Researcher: The target is an Escherichia protein of the adhesin biosynthesis transcription regulatory family, and the site spans a helical surface and an adjoining loop. The binder is an antibody Fv, numbered sequentially along each chain.

Target: MPASLSNEHFWMLIEISPVYSEKMIRALRDFLVLGKERKKICELHNVSLSYFSVALGRISHVNEIVSSLTTYYCSDNSINS

Starting Fv: VH: QVQLVQSGAELKKPGSSVKVSCKASGYTFTEYSINWVKQAPGQGLEWIGRIFTEYDITHYNQDFKDKATLTVDKSTNTAYMELSSLRSEDTAVYYCARTDDDSLADWGQGTLVTVSS VL: DIQMTQSPSTLSASVGDRVTITCKASENIYNVLSWYQQKPGKAPKLLIYGASNLQTGVPSRFSGSGSGTDFTLTISSLQPDDFATYYCGQGYSEPTTFGQGTKVEVK

Predicted structure:
């Protein structure tokens, strides 16, 4: 989903994600934060479309897991509230 | 032309700290990370970490996360590395280097930090 | 961490020789491999990026090949300026890691 993240949200995901090369990190930001076109992004950063698609799937999955984890951090499991 | 100019050599006592500067020119500072690399006398290259200059995002080699602190001043296009609690094994030449195309494409001239009692 | 192993550690050669240095990664780094040259008292200089791409200003006698885990730097005809230490480095994942170096010295 292009332009789906704020810049701060993106960098937080990178910090906890599987390690990516710097080219891939910048390519992912162009798509997820700035909403640039996939083919142009891959051309500009010299990364393959297939590798970009894999990397995009990985960071999207991390985001989904983080979303699922919110119930463990946003609820008070130690006391009744 | 891309150029990275580092601050001069430092002679320090054990337990002190040092801050090395790396002034960048010839490119858009915020578009590329700055890396720091250690080379002890007669040794190879060891990556300390990098800073993504646009947002002050730092990624450290685990071996250096309690030793080095990376910062930037975007108004002067200058990256800094501070080494704390200096010990004799911190004696080395320290390089800054700009990442381009997943490689360390441009290097500063190096800063010799000598730690002796 | 991805370990990078260079071979040989030291190489004696004469001007005109074909020189080959190898670098092995402990896991797949695709083509995200660079070669650097360093002379005493000087900063490293990028020669090859992306395993096989020649950096601007680097003589064409330098070439790189390989992918995955096995990589090679070749100097087709060694020149006096080429006596130096050579390092491979990977940019695929953090921490960025380097080979231990190969010193190319006069026979």
């Amino acid at each position: 989903m292009p332009a789906s993240l704020s810049n701060e949200h993106f960098w937080m995901l990178i910090e906890i994600s599987p390690v990516y090369s710097e080219k891939m990190i910048r390519a992912l930001r162009d798509f997820l934060v700035l909403g640039k076109e996939r083919k142009k992004i891959c051309e500009l950063h010299n990364v393959s479309l297939s590798y970009f698609s894999v990397a995009l799937g990985r960071i999207s999955h991390v985001n989904e897991i983080v979303s699922s984890l919110t119930t463990y951090y946003c609820s008070d499991n130690s006391i009744n509230s | 032309q891309v150029q990275l100019v580092q601050s001069g050599a430092e002679l320090k006592k054990p337990g002190s700290s040092v801050k090395v500067s790396c002034k960048a020119s010839g490119y858009t500072f915020t578009e590329y990370s700055i890396n720091w690399v250690k080379q002890a006398p007669g040794q190879g290259l060891e990556w300390i970490g990098r800073i993504f200059t646009e947002y002050d995002i730092t990624h450290y080699n685990q071996d250096f996360k309690d030793k080095a602190t990376l910062t930037v001043d975007k108004s002067t296009n200058t990256a800094y590395m501070e080494l704390s609690s200096l010990r004799s094994e911190d004696t080395a030449v320290y390089y800054c280097a700009r990442t381009d195309d997943d490689s360390l494409a441009d290097w500063g001239q190096g800063t010799l930090v000598t730690v002796s009692s | 961490d991805i370990q990078m192993t260079q071979s040989p550690s030291t190489l004696s050669a004469s001007v005109g020789d074909r020189v080959t240095i190898t670098c092995k990664a402990s896991e797949n780094i695709y083509n995200v491999l660079s070669w650097y040259q360093q002379k005493p008292g000087k900063a490293p200089k990028l020669l090859i990026y992306g395993a096989s791409n020649l950096q601007t200003g680097v003589p064409s006698r330098f070439s790189g090949s390989g992918s995955g885990t096995d990589f090679t730097l070749t100097i087709s005809s060694l020149q006096p300026d080429d006596f130096a230490t050579y390092y491979c480095g990977q940019g695929y994942s953090e921490p960025t890691t380097f080979g231990q170096g190969t010193k190319v010295e006069v026979k």

How do they meet?

Modeller: Every structure and outcome here comes from prediction, not measurement. VH Ser33, Arg50 and Thr99 make polar contacts with target Glu22, while VH Phe52, Tyr55 and Ile57 cover target Trp11. VH Asp101 pairs with target Lys23, and VH Asp102 hydrogen-bonds to target Ser21 and the backbone of Glu22 and Lys23. VL rests against target Val19. Each mutant is compared with the reference, the best design so far.

Researcher: What does VH T30Q/F52S/D101H do?

Modeller: It is computed to be strongly unfavorable, with no reliable pose. It removes the ring against target Trp11 and Glu22 and the charge paired with Lys23; either loss could matter.

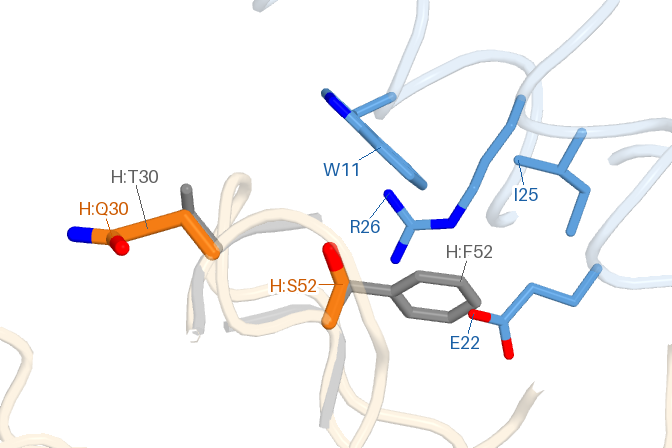
VH F52S/T30Q on the reference pose near target Trp11, Glu22 and Arg26, with old side chains gray, new ones orange and target residues blue. Each close-up shows one of several predicted models, with close polar atoms joined by dashes; some don't hold up in repeat predictions, and the text doesn't count them.

Researcher: And VH D101S/D102L?

Modeller: This pair is also computed to be strongly unfavorable, and cannot be placed with confidence. Serine lacks the charge for target Lys23, and leucine's side chain cannot accept the hydrogen bonds of VH Asp102.

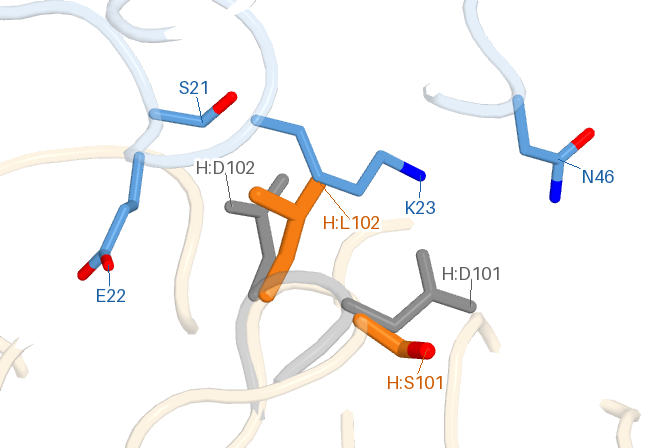
VH D101S/D102L on the reference pose near target Ser21, Glu22 and Lys23.

Researcher: What about VH T30N/Y32D/D102E?

Modeller: The computed effect is very unfavorable, leaving the pose uncertain. VH Thr30 and Tyr32 only graze the target, so suspicion falls on D102E: glutamate keeps the charge but may be too long for the same backbone bonds.

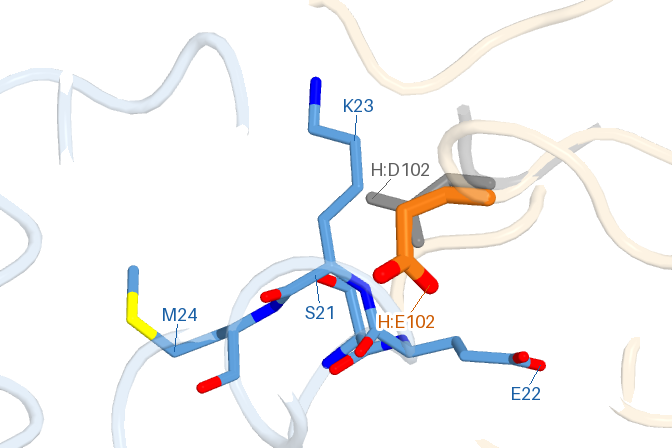
VH D102E on the reference pose near target Ser21, Glu22 and Lys23.

Researcher: How does VH F52L with VL E94S fare?

Modeller: It is computed to be favorable and becomes the reference. Leucine keeps the packing against target Trp11 and Glu22. VL residue 94 trades contact with target Val19 for a backbone hydrogen bond to Pro18, though VH Tyr55 loses its bond to target Arg29. Serine may fit the loop better, but neither substitution is isolated.

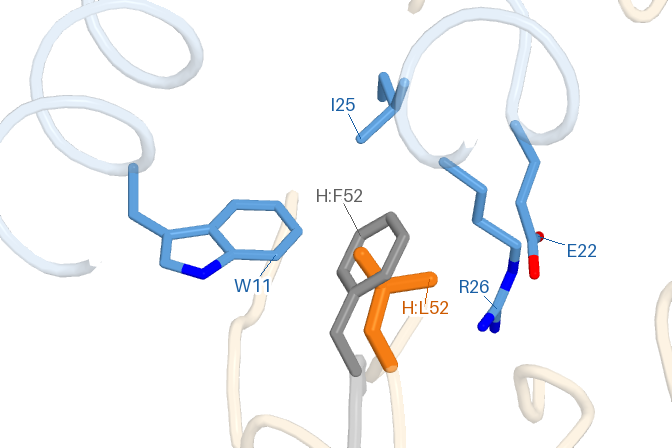
VH F52L beside target Trp11, Glu22, Ile25 and Arg26.

Researcher: What happens with VH T99V/D102E?

Modeller: That is computed to be strongly unfavorable, and no dependable complex emerges. Valine lacks the hydroxyl that bonds to target Glu22, and glutamate again lengthens the side chain beside Ser21. This mutant cannot separate those effects.

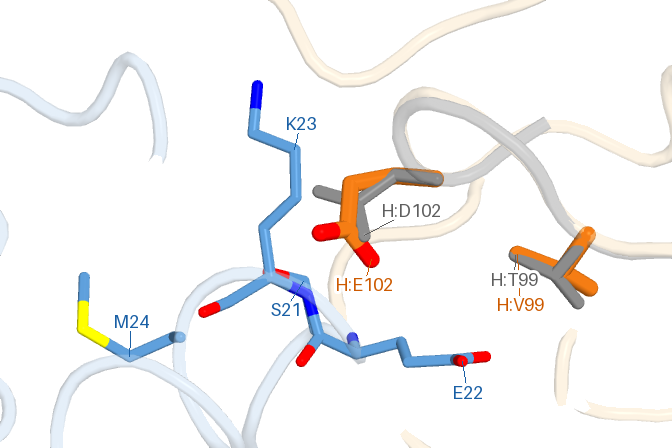
VH T99V/D102E on the reference pose near target Ser21, Glu22 and Lys23.

Researcher: And VH Y32A/I57Q/T99V?

Modeller: Together they are computed to be favorable, and all carry forward. VH Ala32 still only brushes the target, Gln57 keeps contact with target Trp11, and Val99 lies against target Glu22 without the old hydrogen bond. VH Glu54 gains a salt bridge to target Arg26, which may explain the gain. Valine being tolerated here points to D102E as the previous mutant's problem.

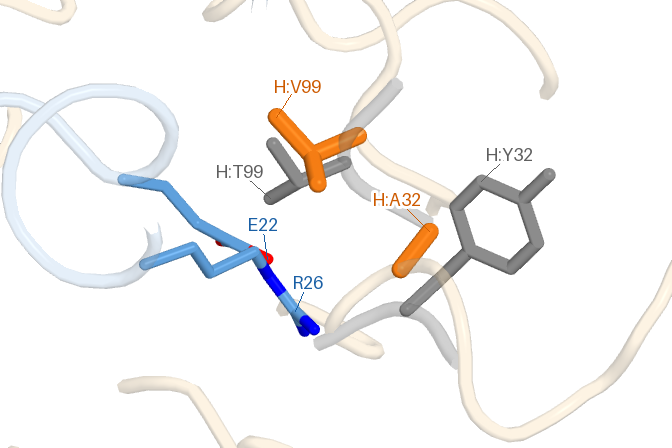
VH Y32A/T99V beside target Glu22 and Arg26.

Researcher: What of VH Y55R/Q57I/V99I?

Modeller: The set is computed to be unfavorable. VH Arg55 keeps target Trp11 and pairs with Glu8, but gives up tyrosine's packing against Arg26 and Arg29. Both isoleucines retain the earlier contacts, while VH Leu52 comes away from target Trp11 and Glu22. Lost packing may outweigh the new polar bonds.

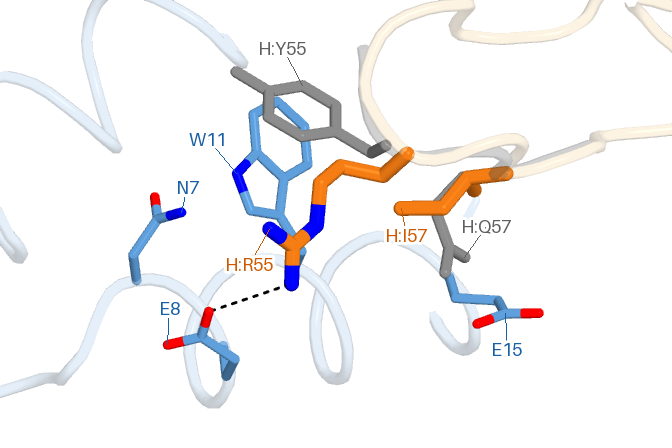
VH Y55R/Q57I near target Glu8, Trp11 and Glu15, with the reference overlaid on the new pose.

Researcher: How about VH Y55S/D102N with VL Y92T?

Modeller: It is computed to be highly unfavorable, without a trustworthy pose. It removes the VH ring against target Trp11, Arg26 and Arg29, the VL ring against target Tyr51, and the charge of VH Asp102. Any could contribute.

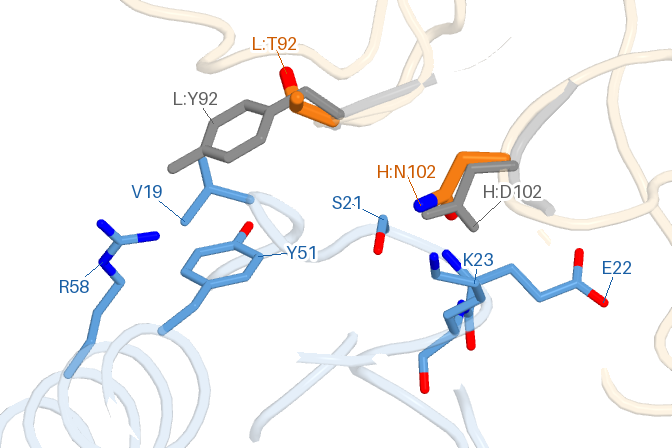
VH D102N and VL Y92T on the reference pose near target Ser21, Lys23 and Tyr51.

Researcher: What does VH T58I with VL V32I do?

Modeller: The computed effect is favorable, making this the reference. VH residue 58 has no stable target contact before or after. VL Ile32 reaches target Ser21, plausibly through its extra carbon, and VL Tyr92 gains a backbone hydrogen bond to target Tyr20. The contacts suggest a snugger fit on the loop, although an indirect VH contribution remains possible.

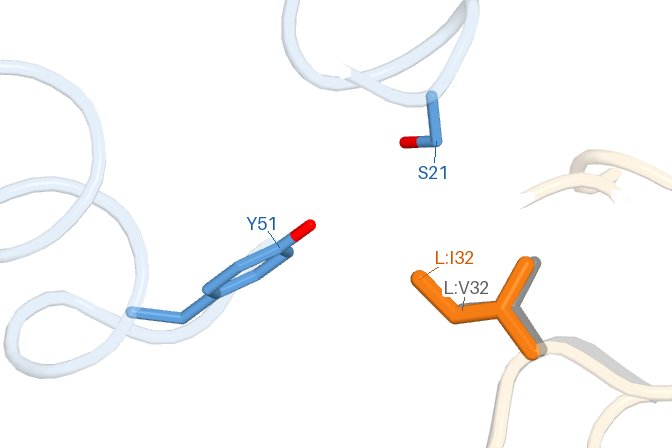
VL V32I beside target Ser21 and Tyr51.

Researcher: And VH Y55E with VL S93E?

Modeller: These are computed to be unfavorable. VH Glu55 pairs with target Arg26, but VH Glu54 loses that same partner, and tyrosine's packing against target Arg29 goes. VL Glu93 hardly reaches target Val19, a poor partner for a charge. The bridge from VH Arg50 to target Glu22 also disappears.

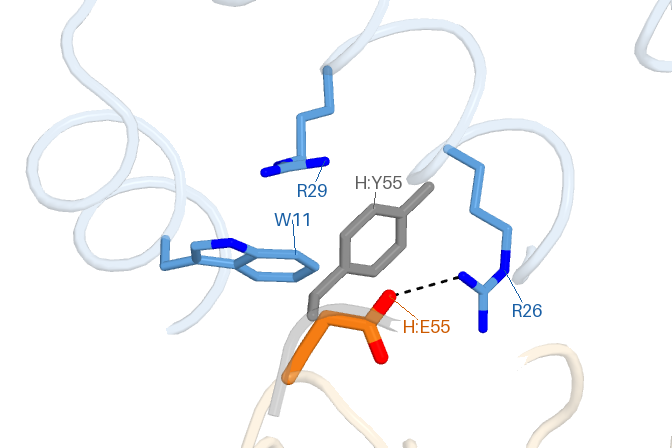
VH Y55E beside target Trp11, Arg26 and Arg29.

Researcher: What about VH Q57R/D102E?

Modeller: It is computed to be strongly unfavorable, with no convincing placement. Arginine might disturb packing at target Trp11, but the recurring suspect is glutamate's extra length at VH 102.

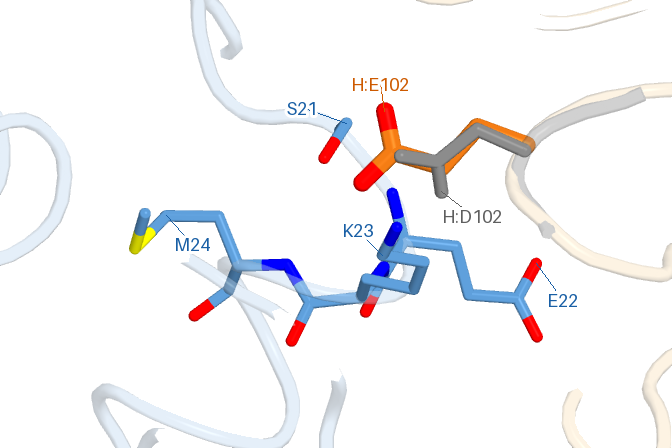
VH D102E on the reference pose near target Ser21, Glu22 and Lys23.

Researcher: How does VH S33G/D101N with VL S94T fare?

Modeller: The computed result is very unfavorable. Glycine keeps only the backbone bond to target Glu22, which also loses its bridge to VH Arg50, and asparagine merely grazes target Lys23. VL Thr94 adds contacts with target Ser17 and Tyr20, apparently too little to compensate.

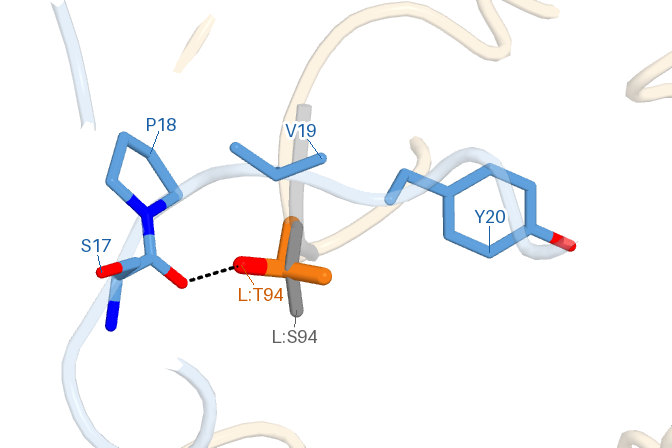
VL S94T near target Ser17, Pro18 and Tyr20, with the reference overlaid on the new pose.

Researcher: What happens with VH T30D/R50I?

Modeller: This is computed to be strongly unfavorable. VH residue 30 gives up only a glancing contact with target Arg26. Isoleucine touches target Glu22 but cannot balance its charge, and VH Ser33 loses its backbone bond there. An acid left without its partner is the likely cost.

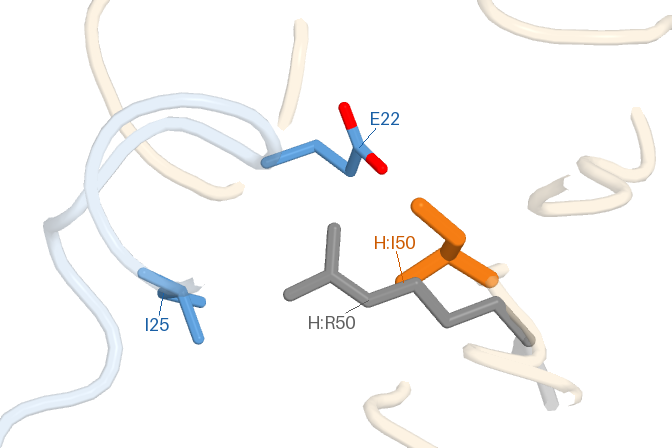
VH R50I beside target Glu22 and Ile25.

Researcher: And VH S33G with VL Y92V?

Modeller: The pair is computed to be unfavorable. Glycine again drops the side-chain bond to target Glu22. Valine retains the backbone bond to target Ser21 but loses tyrosine's contacts with Val19, Tyr20 and Arg58. New bonds elsewhere, including VH Asn35 to target Glu22, seem insufficient.

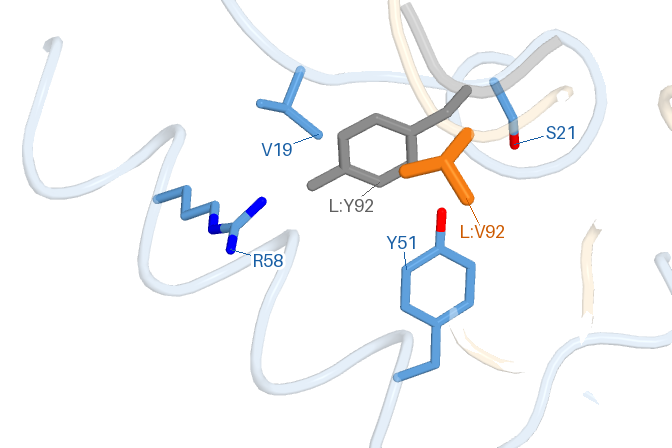
VL Y92V beside target Val19, Ser21, Tyr51 and Arg58.

Researcher: What of VH Y55N with VL I32Y/Y92F?

Modeller: Their computed effect is strongly unfavorable. VH Asn55 keeps target Trp11 but neither arginine. VL Tyr32 adds contact with target Lys23, while VL Phe92 lies against target Tyr51, without the earlier backbone bonds or the hydroxyl for Arg58. VL Ser93 and Ser94 also lose their contacts, suggesting that this loop shifts.

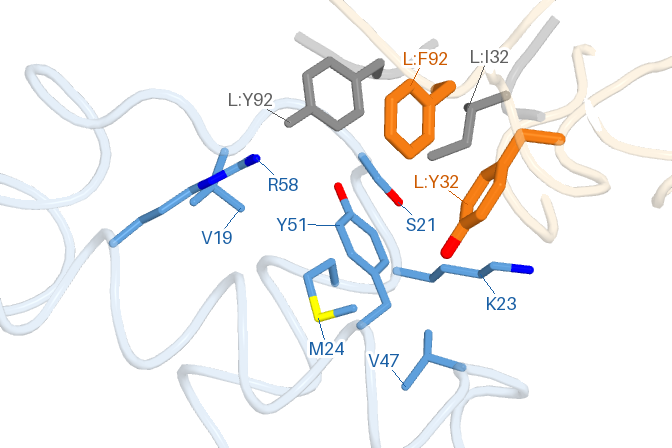
VL I32Y/Y92F near target Val19, Ser21, Lys23, Tyr51 and Arg58.

Researcher: Which design comes out best overall?

Modeller: The one carrying VH Y32A/F52L/I57Q/T58I/T99V and VL V32I/E94S. It is computed to be far more favorable than the start, with moderate confidence in its interface.

Final Fv: VH: QVQLVQSGAELKKPGSSVKVSCKASGYTFTEASINWVKQAPGQGLEWIGRILTEYDQIHYNQDFKDKATLTVDKSTNTAYMELSSLRSEDTAVYYCARVDDDSLADWGQGTLVTVSS VL: DIQMTQSPSTLSASVGDRVTITCKASENIYNILSWYQQKPGKAPKLLIYGASNLQTGVPSRFSGSGSGTDFTLTISSLQPDDFATYYCGQGYSSPTTFGQGTKVEVK

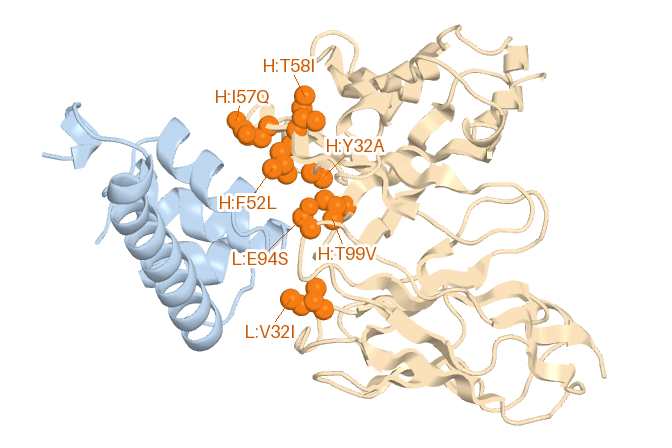
The final complex, with the target pale blue, the binder pale orange and side chains that differ from the start as orange spheres.

Researcher: So what does this target want from a binder?

Modeller: The predictions favor a precise polar core: VH Ser33 and Arg50 for target Glu22, VH Asp101 for target Lys23, and the short acid VH Asp102 against target Ser21 and the following backbone. Around it, they favor VH Leu52 and Tyr55 covering target Trp11, VH Glu54 pairing with target Arg26, and VL Ile32, Tyr92 and a small Ser94 along the target loop. Glutamine at VH 57 and valine at VH 99 are accommodated.

They disfavor lengthening or neutralizing VH Asp102, removing the charge of VH Arg50 or Asp101 or the hydroxyl of VH Ser33, and replacing VH Tyr55 or VL Tyr92. Because every mutant combines substitutions, these preferences for single positions remain inferences.